# A helical minibinder against the charged loops of a CoA-binding domain

The site considered here, on a CoA-binding domain-containing protein, posed a problem of mixed charge. It consisted largely of loops in which acidic and basic residues lay side by side, so a binder side chain approaching an opposite charge could easily meet a like one too. Prolines and a few small hydrophobic residues supplied the nonpolar surface.

Target sequence: MDFSKVHNIAIVGLSDKEDRPSYQVARYLQDHGFRIIPVNPAVETILGEKAYPDLEAIPADIPIDIVDVFRRAEAVPPIVDAATKRGVPVIWLQEGVVHEEAAARARAAGLEVIMDRCIKKEHLRSSNPL

Starting binder, 90 residues: DDEDEEEIKRIFRRFERRIEDMDLEEFERELRRTLKRIARKIRNRRQFRRFLKFLDDEFYNFLKEHIKDYDDRYDIFLDAAIELYTELYH

This is the structural model for those sequences.
Amino acid sequence: MDFSKVHNIAIVGLSDKEDRPSYQVARYLQDHGFRIIPVNPAVETILGEKAYPDLEAIPADIPIDIVDVFRRAEAVPPIVDAATKRGVPVIWLQEGVVHEEAAARARAAGLEVIMDRCIKKEHLRSSNPL
Amino acid sequence: DDEDEEEIKRIFRRFERRIEDMDLEEFERELRRTLKRIARKIRNRRQFRRFLKFLDDEFYNFLKEHIKDYDDRYDIFLDAAIELYTELYH
């Protein structure tokens, strides 16, 4: 994954609970120069960024380079559909998030799909190959 | 209004007291039933989001304190809350 072209990352299922993996990963990304866009209907602000209730609510003039997903597998299909409709180039399904049918559908629609991987760990590998 | 909010809190807290004995399938079924019961008392999107925030904080703290494997149950709560919000207001 070439992170040099990534600026805006929508994080679906981002929690404002500091001990949850989604929060820790979002903070890491923010600390490394990415704009995180939280998606969670229960929270208005996470890590100083306005949270949106769903992907569709994110203003259309904000480009989204990655949709990063911290949701259960059964929630993945509608997220794939929303990301596809919005024209997002990459869908990232975090560790433990696996949905082969939805991933295949996204790839057939032209999206890149990373599945069952942590975006923080992959960014660390790309930035520090040792 | 204040009375409705207190009733909503009582409904959810009654559910909370029962969850230690539930497996994940029973937990999800009873959670969704409880959230729908509460949603019928809510009039608009803004009130529902305020209620979701209250539950998100309260229930997360309850789960951490009382449930060994709380991550799975919180994930179920997050999904159920999002799906209900979408069903009602999207």

All structures and effects described here were computed predictions of the interface, and none was measured. Each variant carried substitutions in the binder and was compared with the parent sequence, the best design up to that point. The parent changed only where stated.

## The target's Ser15–Arg20 loop and the binder's C terminus

On the prediction, aspartate in place of Tyr60 made binding weaker. The tyrosine, on helix 3, had lain against target Lys17, Asp19 and Arg20 and hydrogen-bonded to Asp19. Aspartate reached only Lys17, probably being too short to span the loop and poorly suited to an acidic neighbour.

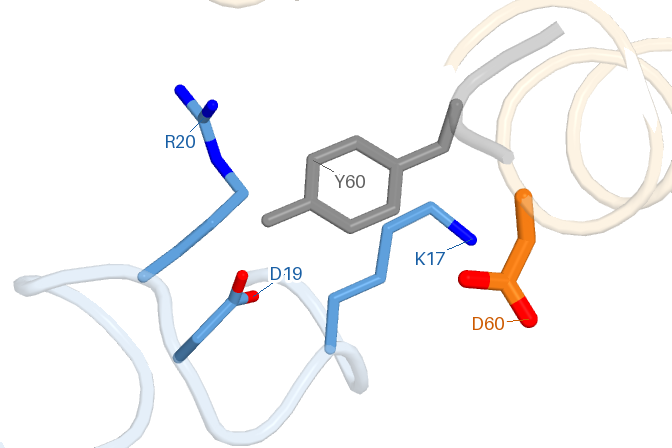
Aspartate in place of Tyr60 near target Lys17, Asp19 and Arg20, with the old side chain gray, the new one orange and target residues blue, as in all close-ups. The close-ups each come from a single predicted structure, whose polar contacts are dashed; some don't hold up in repeat predictions, and the text doesn't count them.

With glutamine in place of His90, predicted affinity stayed about the same. The terminal histidine had rested against target Glu56, whereas glutamine found no lasting partner, suggesting that this peripheral contact contributed little.

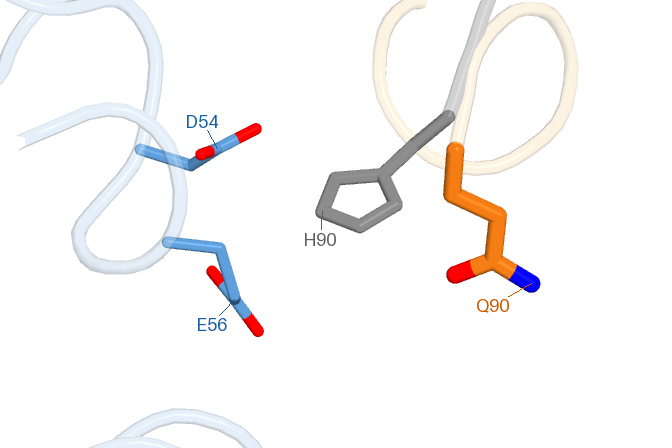
Glutamine in place of His90, with target Asp54 and Glu56.

For glutamine in place of Tyr74, the computed result was that binding deteriorated. The ring, on helix 4, had packed against target Arg20, which glutamine only grazed, and binder Tyr60 lost its contact with that arginine too. A broad aromatic face probably suited the flat guanidinium group better than a small amide did.

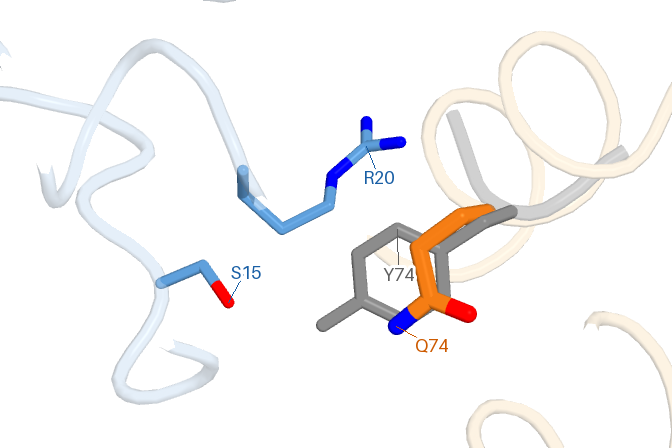
Glutamine in place of Tyr74, with target Ser15 and Arg20.

Introducing glycine in place of Asp71 was expected to tighten binding, and this variant became the parent sequence. A salt bridge from helix 4 to target Arg20 gave way to a backbone hydrogen bond. Binder Tyr70 now hydrogen-bonded to target Asp19, while Tyr74 bonded to target Ser15 and packed against Lys17. Removing the side chain may have let the tyrosines settle against the loop, outweighing lost contacts that included the bridge from binder Lys64 to target Asp19.

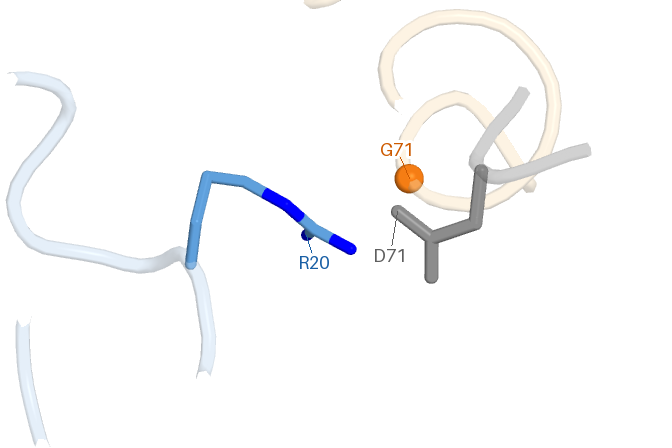
Glycine in place of Asp71, with target Arg20.

## Around target Pro41, Arg71 and Arg72

Asparagine in place of Arg49 together with glutamine in place of Tyr85 was predicted to reduce affinity greatly relative to the parent. Arg49, on helix 3, had hydrogen-bonded to the backbone of target Pro41 and lain against Pro53, while Tyr85, on helix 4, had covered both prolines. Asparagine made no steady contact and glutamine scarcely reached the rings. Both smaller residues left this patch less covered, although their effects could not be separated.

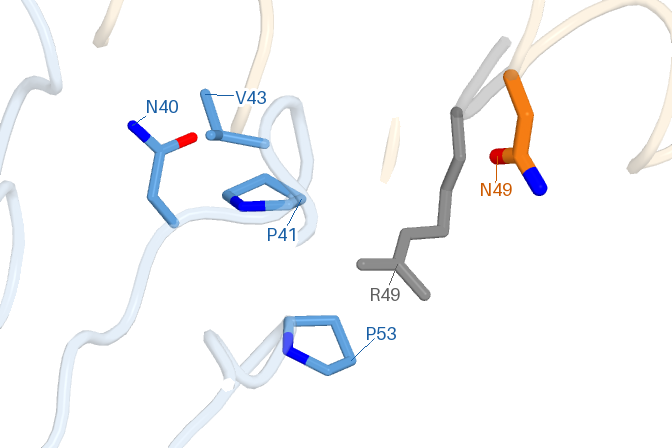
Asparagine in place of Arg49, with target Asn40, Pro41, Val43 and Pro53.

In this binder, lysine in place of Arg49 reduced modelled binding. Lysine kept the charge and formed a salt bridge with target Glu44, but gave up the Pro41 backbone bond and the Pro53 packing. The position therefore seemed to depend on arginine's reach and hydrogen-bonding geometry more than on charge alone.

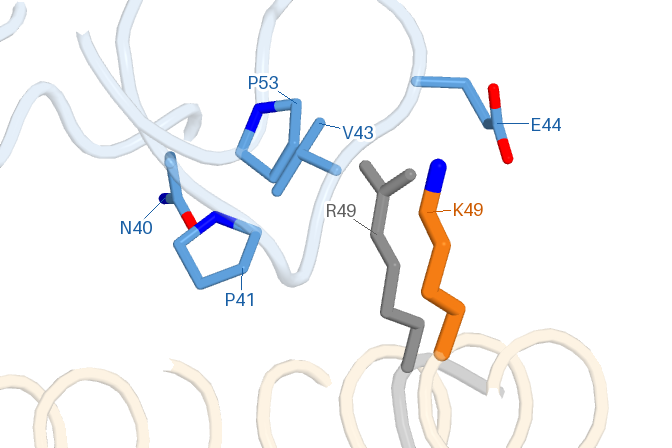
Lysine in place of Arg49, with target Asn40, Pro41, Val43, Glu44 and Pro53.

According to the prediction, tryptophan in place of Asp79 with tyrosine in place of Ile82 made binding far weaker. These helix 4 rings touched more of the target, tryptophan adding Glu74 and Ala75 and tyrosine adding Asp54. However, the salt bridges from Asp79 to target Arg71 and Arg72 disappeared, as did its bond to the Arg72 backbone. Extra bulk was apparently a poor exchange for charge pairing, though either substitution could have been responsible.

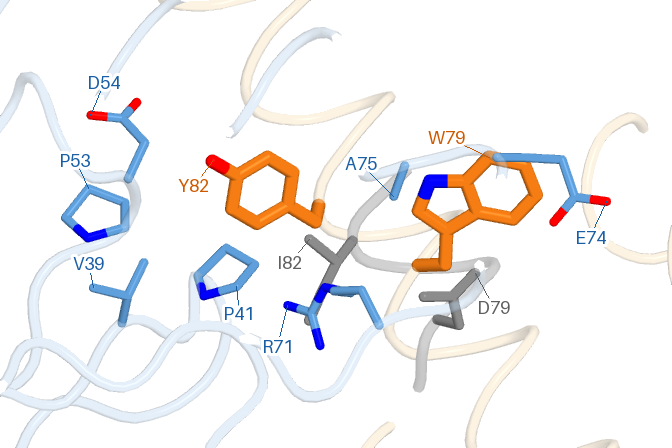
Tyrosine in place of Ile82 and tryptophan in place of Asp79, with target Val39, Pro41, Pro53, Asp54, Arg71, Glu74 and Ala75.

With isoleucine in place of Phe51 and glutamate in place of Asp79, predicted affinity increased, and both passed into the parent sequence. Position 51, on helix 3, made no steady target contact before or after. Glutamate retained the bridge to target Arg71 and the Arg72 backbone bond but lost the Arg72 bridge, and binder Gly71 lost its bond to target Arg20. These contacts did not explain the gain.

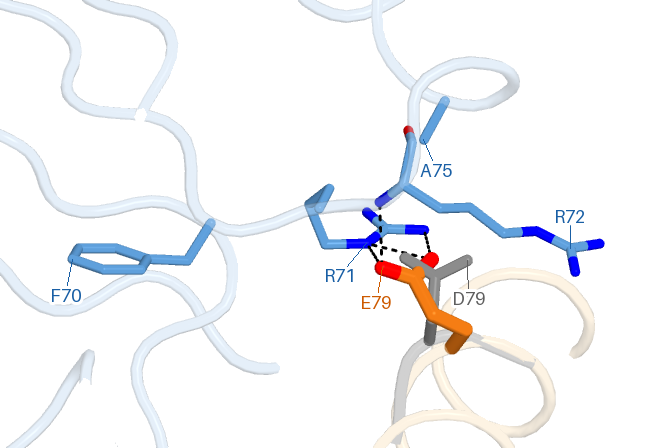
Glutamate in place of Asp79, with target Phe70, Arg71, Arg72 and Ala75.

The computed outcome for leucine in place of Lys53 with aspartate in place of Glu83 was that binding held roughly steady. Lys53, on helix 3, had paired with target Asp16 while sitting near the like charge of Lys17; leucine instead packed against target Val43 and Glu44. Asp83 bridged target Arg71 as well as Arg72, but binder Glu28 lost its Arg72 bridge. Gains and losses may have cancelled.

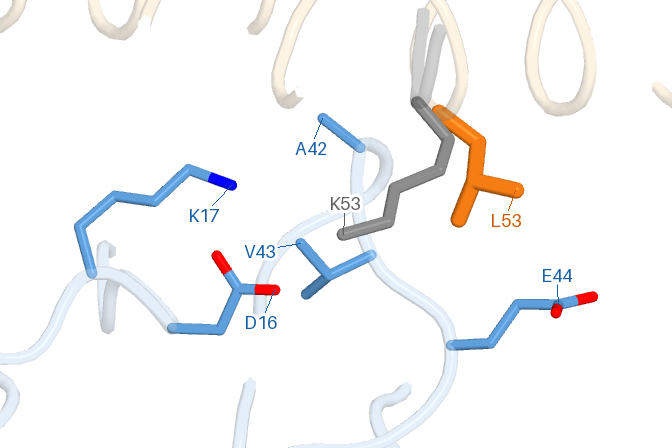
Leucine in place of Lys53, with target Asp16, Lys17, Ala42, Val43 and Glu44.

Restoring aspartate in place of Glu79 was expected to make little difference to binding. Both acids packed against target Arg71 and Arg72, bridged the former and bonded to the backbone of the latter. Chain length thus seemed unimportant here, which pointed indirectly to Ile51 as the source of the earlier gain. The parent kept glutamate.

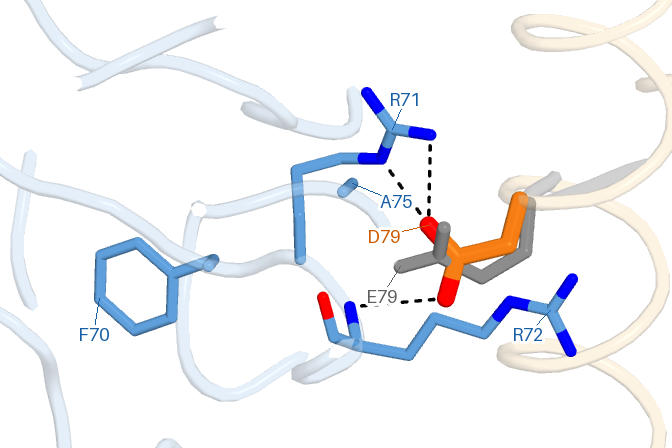
Aspartate in place of Glu79, with target Phe70, Arg71, Arg72 and Ala75.

## The face opposite target Asp16–Arg20 and the interface margins

Relative to the parent, glutamate in place of Asp56 with phenylalanine in place of His90 was predicted to lower affinity sharply. On helix 3, the longer acid still lay near target Asp16 but merely packed against Lys17, with which aspartate had formed a salt bridge. Phenylalanine lost the hydrogen bond that histidine made to target Glu56 in this parent and only brushed Asp54. The earlier tolerance of glutamine at 90 cast suspicion on position 56, although a hydrophobic ring beside target acids might also have been costly.

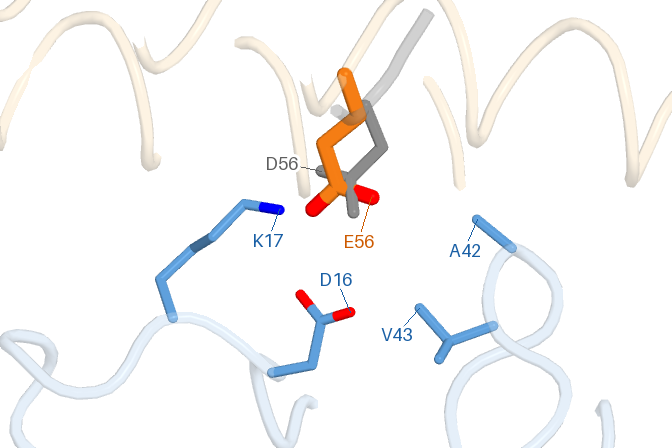
Glutamate in place of Asp56, with target Asp16, Lys17, Ala42 and Val43.

In this design, phenylalanine in place of Leu35 did not appreciably alter modelled binding. Neither residue, on helix 2, engaged the target steadily. Elsewhere, binder Arg49 exchanged its bond to target Pro41 for contacts with Glu44, while binder Phe48 came to rest on Pro41, perhaps compensating.

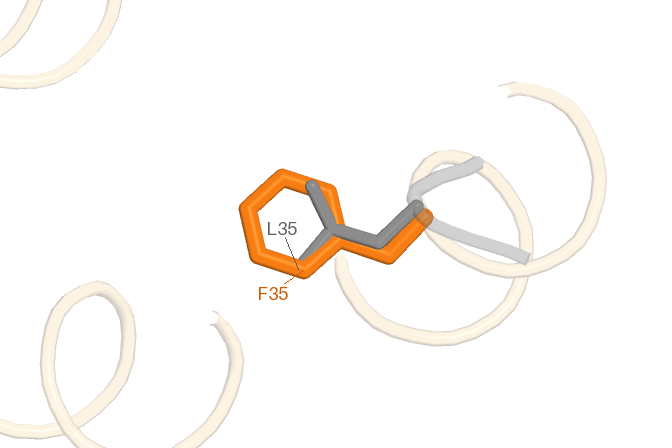
Phenylalanine in place of Leu35, with no target residue close enough to be drawn.

As predicted by the computed structures, tyrosine in place of Lys53 with lysine in place of Tyr70 would make binding much weaker. The original residues had paired with target Asp16 and hydrogen-bonded to target Asp19, respectively. The variant could not be placed reliably on the target, so its contacts offered no explanation. The leucine variant had already suggested that the Asp16 bridge was dispensable.

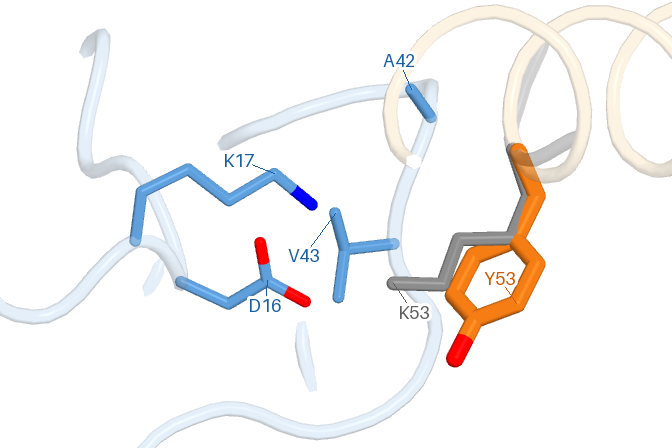
Tyrosine in place of Lys53, with the variant laid onto the earlier design's pose beside target Asp16, Lys17, Ala42 and Val43.

With serine in place of Asp75 and arginine in place of Glu83, predicted affinity fell steeply. Serine offered target Arg20 a hydrogen bond instead of a salt bridge, and the new arginine had no steady partner where glutamate had bridged target Arg72. Together, the substitutions probably left helix 4 too positive for the arginines it faced.

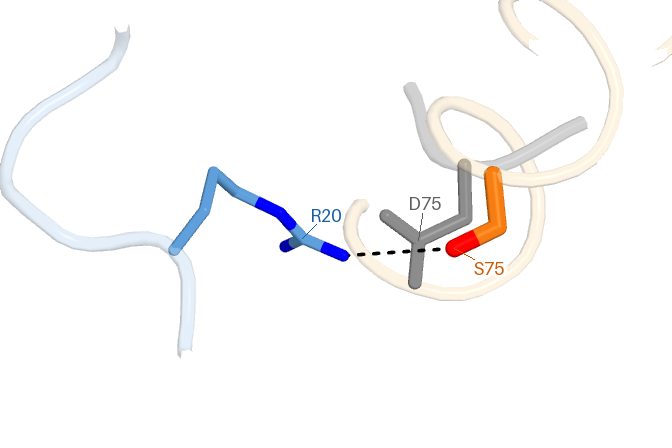
Serine in place of Asp75, with target Arg20.

## From the target's Asn40–Glu44 loop to its neighbouring charges

For lysine in place of Arg49 with alanine in place of Glu79, the prediction was that binding deteriorated severely. Lysine again turned to target Glu44, abandoning backbone bonds to Pro41 and Val43. Alanine hardly reached target Arg71 and lacked the acid's polar contacts. The loss exceeded that for lysine alone, suggesting a role for the carboxylate at 79, although the parents differed.

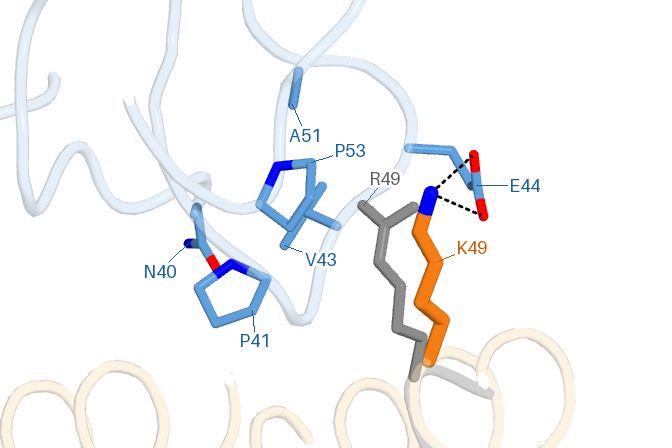
Lysine in place of Arg49, with target Asn40, Pro41, Val43, Glu44, Ala51 and Pro53.

Introducing arginine in place of Glu6 and glutamate in place of Ile82 was expected to strengthen binding, and the pair entered the parent sequence. Position 6, on helix 1, had no steady target contact in either form. Glutamate preserved isoleucine's packing on target Pro41, reached Asp54 and bridged Arg71, which binder Glu79 ceased to bridge. Binder Arg49 also gained a bond to the backbone of target Asn40. Glutamate's methylenes and carboxylate plausibly suited a proline beside an arginine, but its contribution was not isolated.

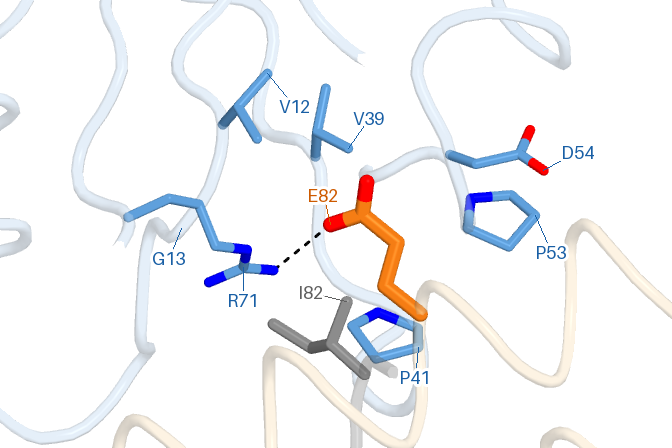
Glutamate in place of Ile82, with target Val12, Gly13, Val39, Pro41, Pro53, Asp54 and Arg71.

Compared with that parent, serine in place of Leu78 with aspartate in place of Glu82 was predicted to reduce affinity greatly. Leucine, on helix 4, had lightly touched target Ser15, Asn40, Pro41 and Arg71, whereas serine hydrogen-bonded to Arg71. Aspartate kept the Arg71 bridge and Pro41 packing but no longer reached Asp54. The contacts hardly accounted for so large a loss; shortening both side chains may have left the interface underfilled.

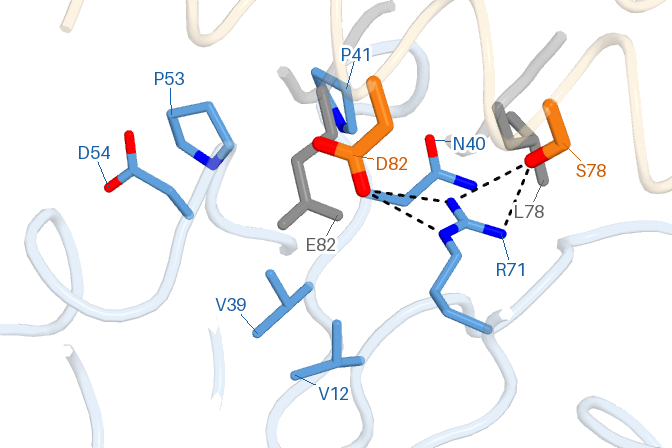
Aspartate in place of Glu82 and serine in place of Leu78, with target Val12, Val39, Asn40, Pro41, Pro53, Asp54 and Arg71.

In this binder, asparagine in place of Arg32 with valine in place of Asp56 markedly reduced modelled binding. Asparagine removed a helix 2 charge from near target Arg72. Valine likewise ended a like-charge approach to target Asp16, but it lost the Lys17 bridge and only skimmed Ala42. As with glutamate at 56, the missing bridge was a plausible cause, though neither variant tested it alone.

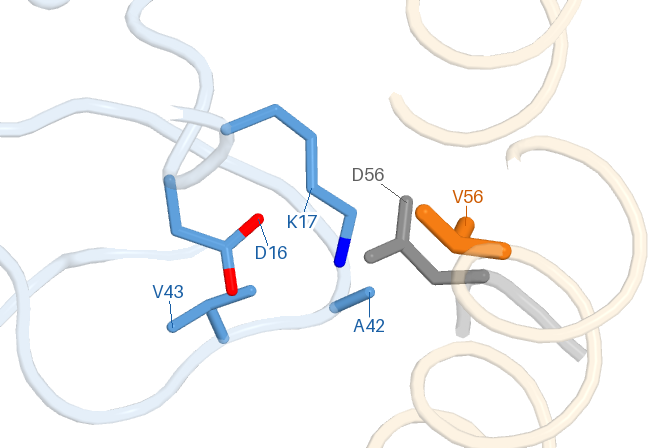
Valine in place of Asp56, with target Asp16, Lys17, Ala42 and Val43.

## What the site favored

The best design carried Arg6, Ile51, Gly71, Glu79 and Glu82. It was predicted to bind far better than the starting sequence, through a confidently modelled interface.

Best sequence: DDEDEREIKRIFRRFERRIEDMDLEEFERELRRTLKRIARKIRNRRQFRRILKFLDDEFYNFLKEHIKDYGDRYDIFLEAAEELYTELYH

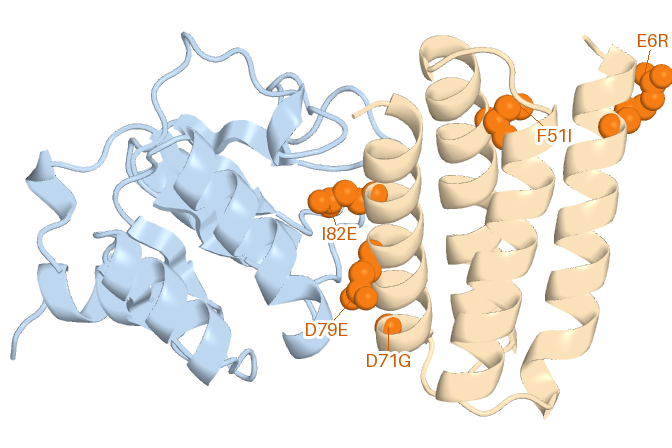
The whole final complex, with the target pale blue, the binder pale orange and side chains that differ from the start shown as orange spheres.

The predictions favored a binder whose helices 3 and 4 carried the interface. Single substitutions gave the clearest guidance: tyrosines at 60 and 74 against the target's Ser15–Arg20 loop, glycine over aspartate at 71, and arginine at 49 for the backbone around target Pro41.

Paired substitutions suggested, less certainly, aspartate at 56 for target Lys17, aspartate at 75 for target Arg20, and either acid at 79 and 83 for target Arg71 and Arg72. They also favored leucine at 78, glutamate at 82 and tyrosine at 85 near the target's prolines. Binder positions 35 and 90 tolerated phenylalanine and glutamine, respectively.

The changes to avoid, on these predictions, were replacing the interface tyrosines with smaller polar residues, shortening Arg49, and exchanging the acids at 56, 75, 79 and 83 for neutral, bulky or positive side chains.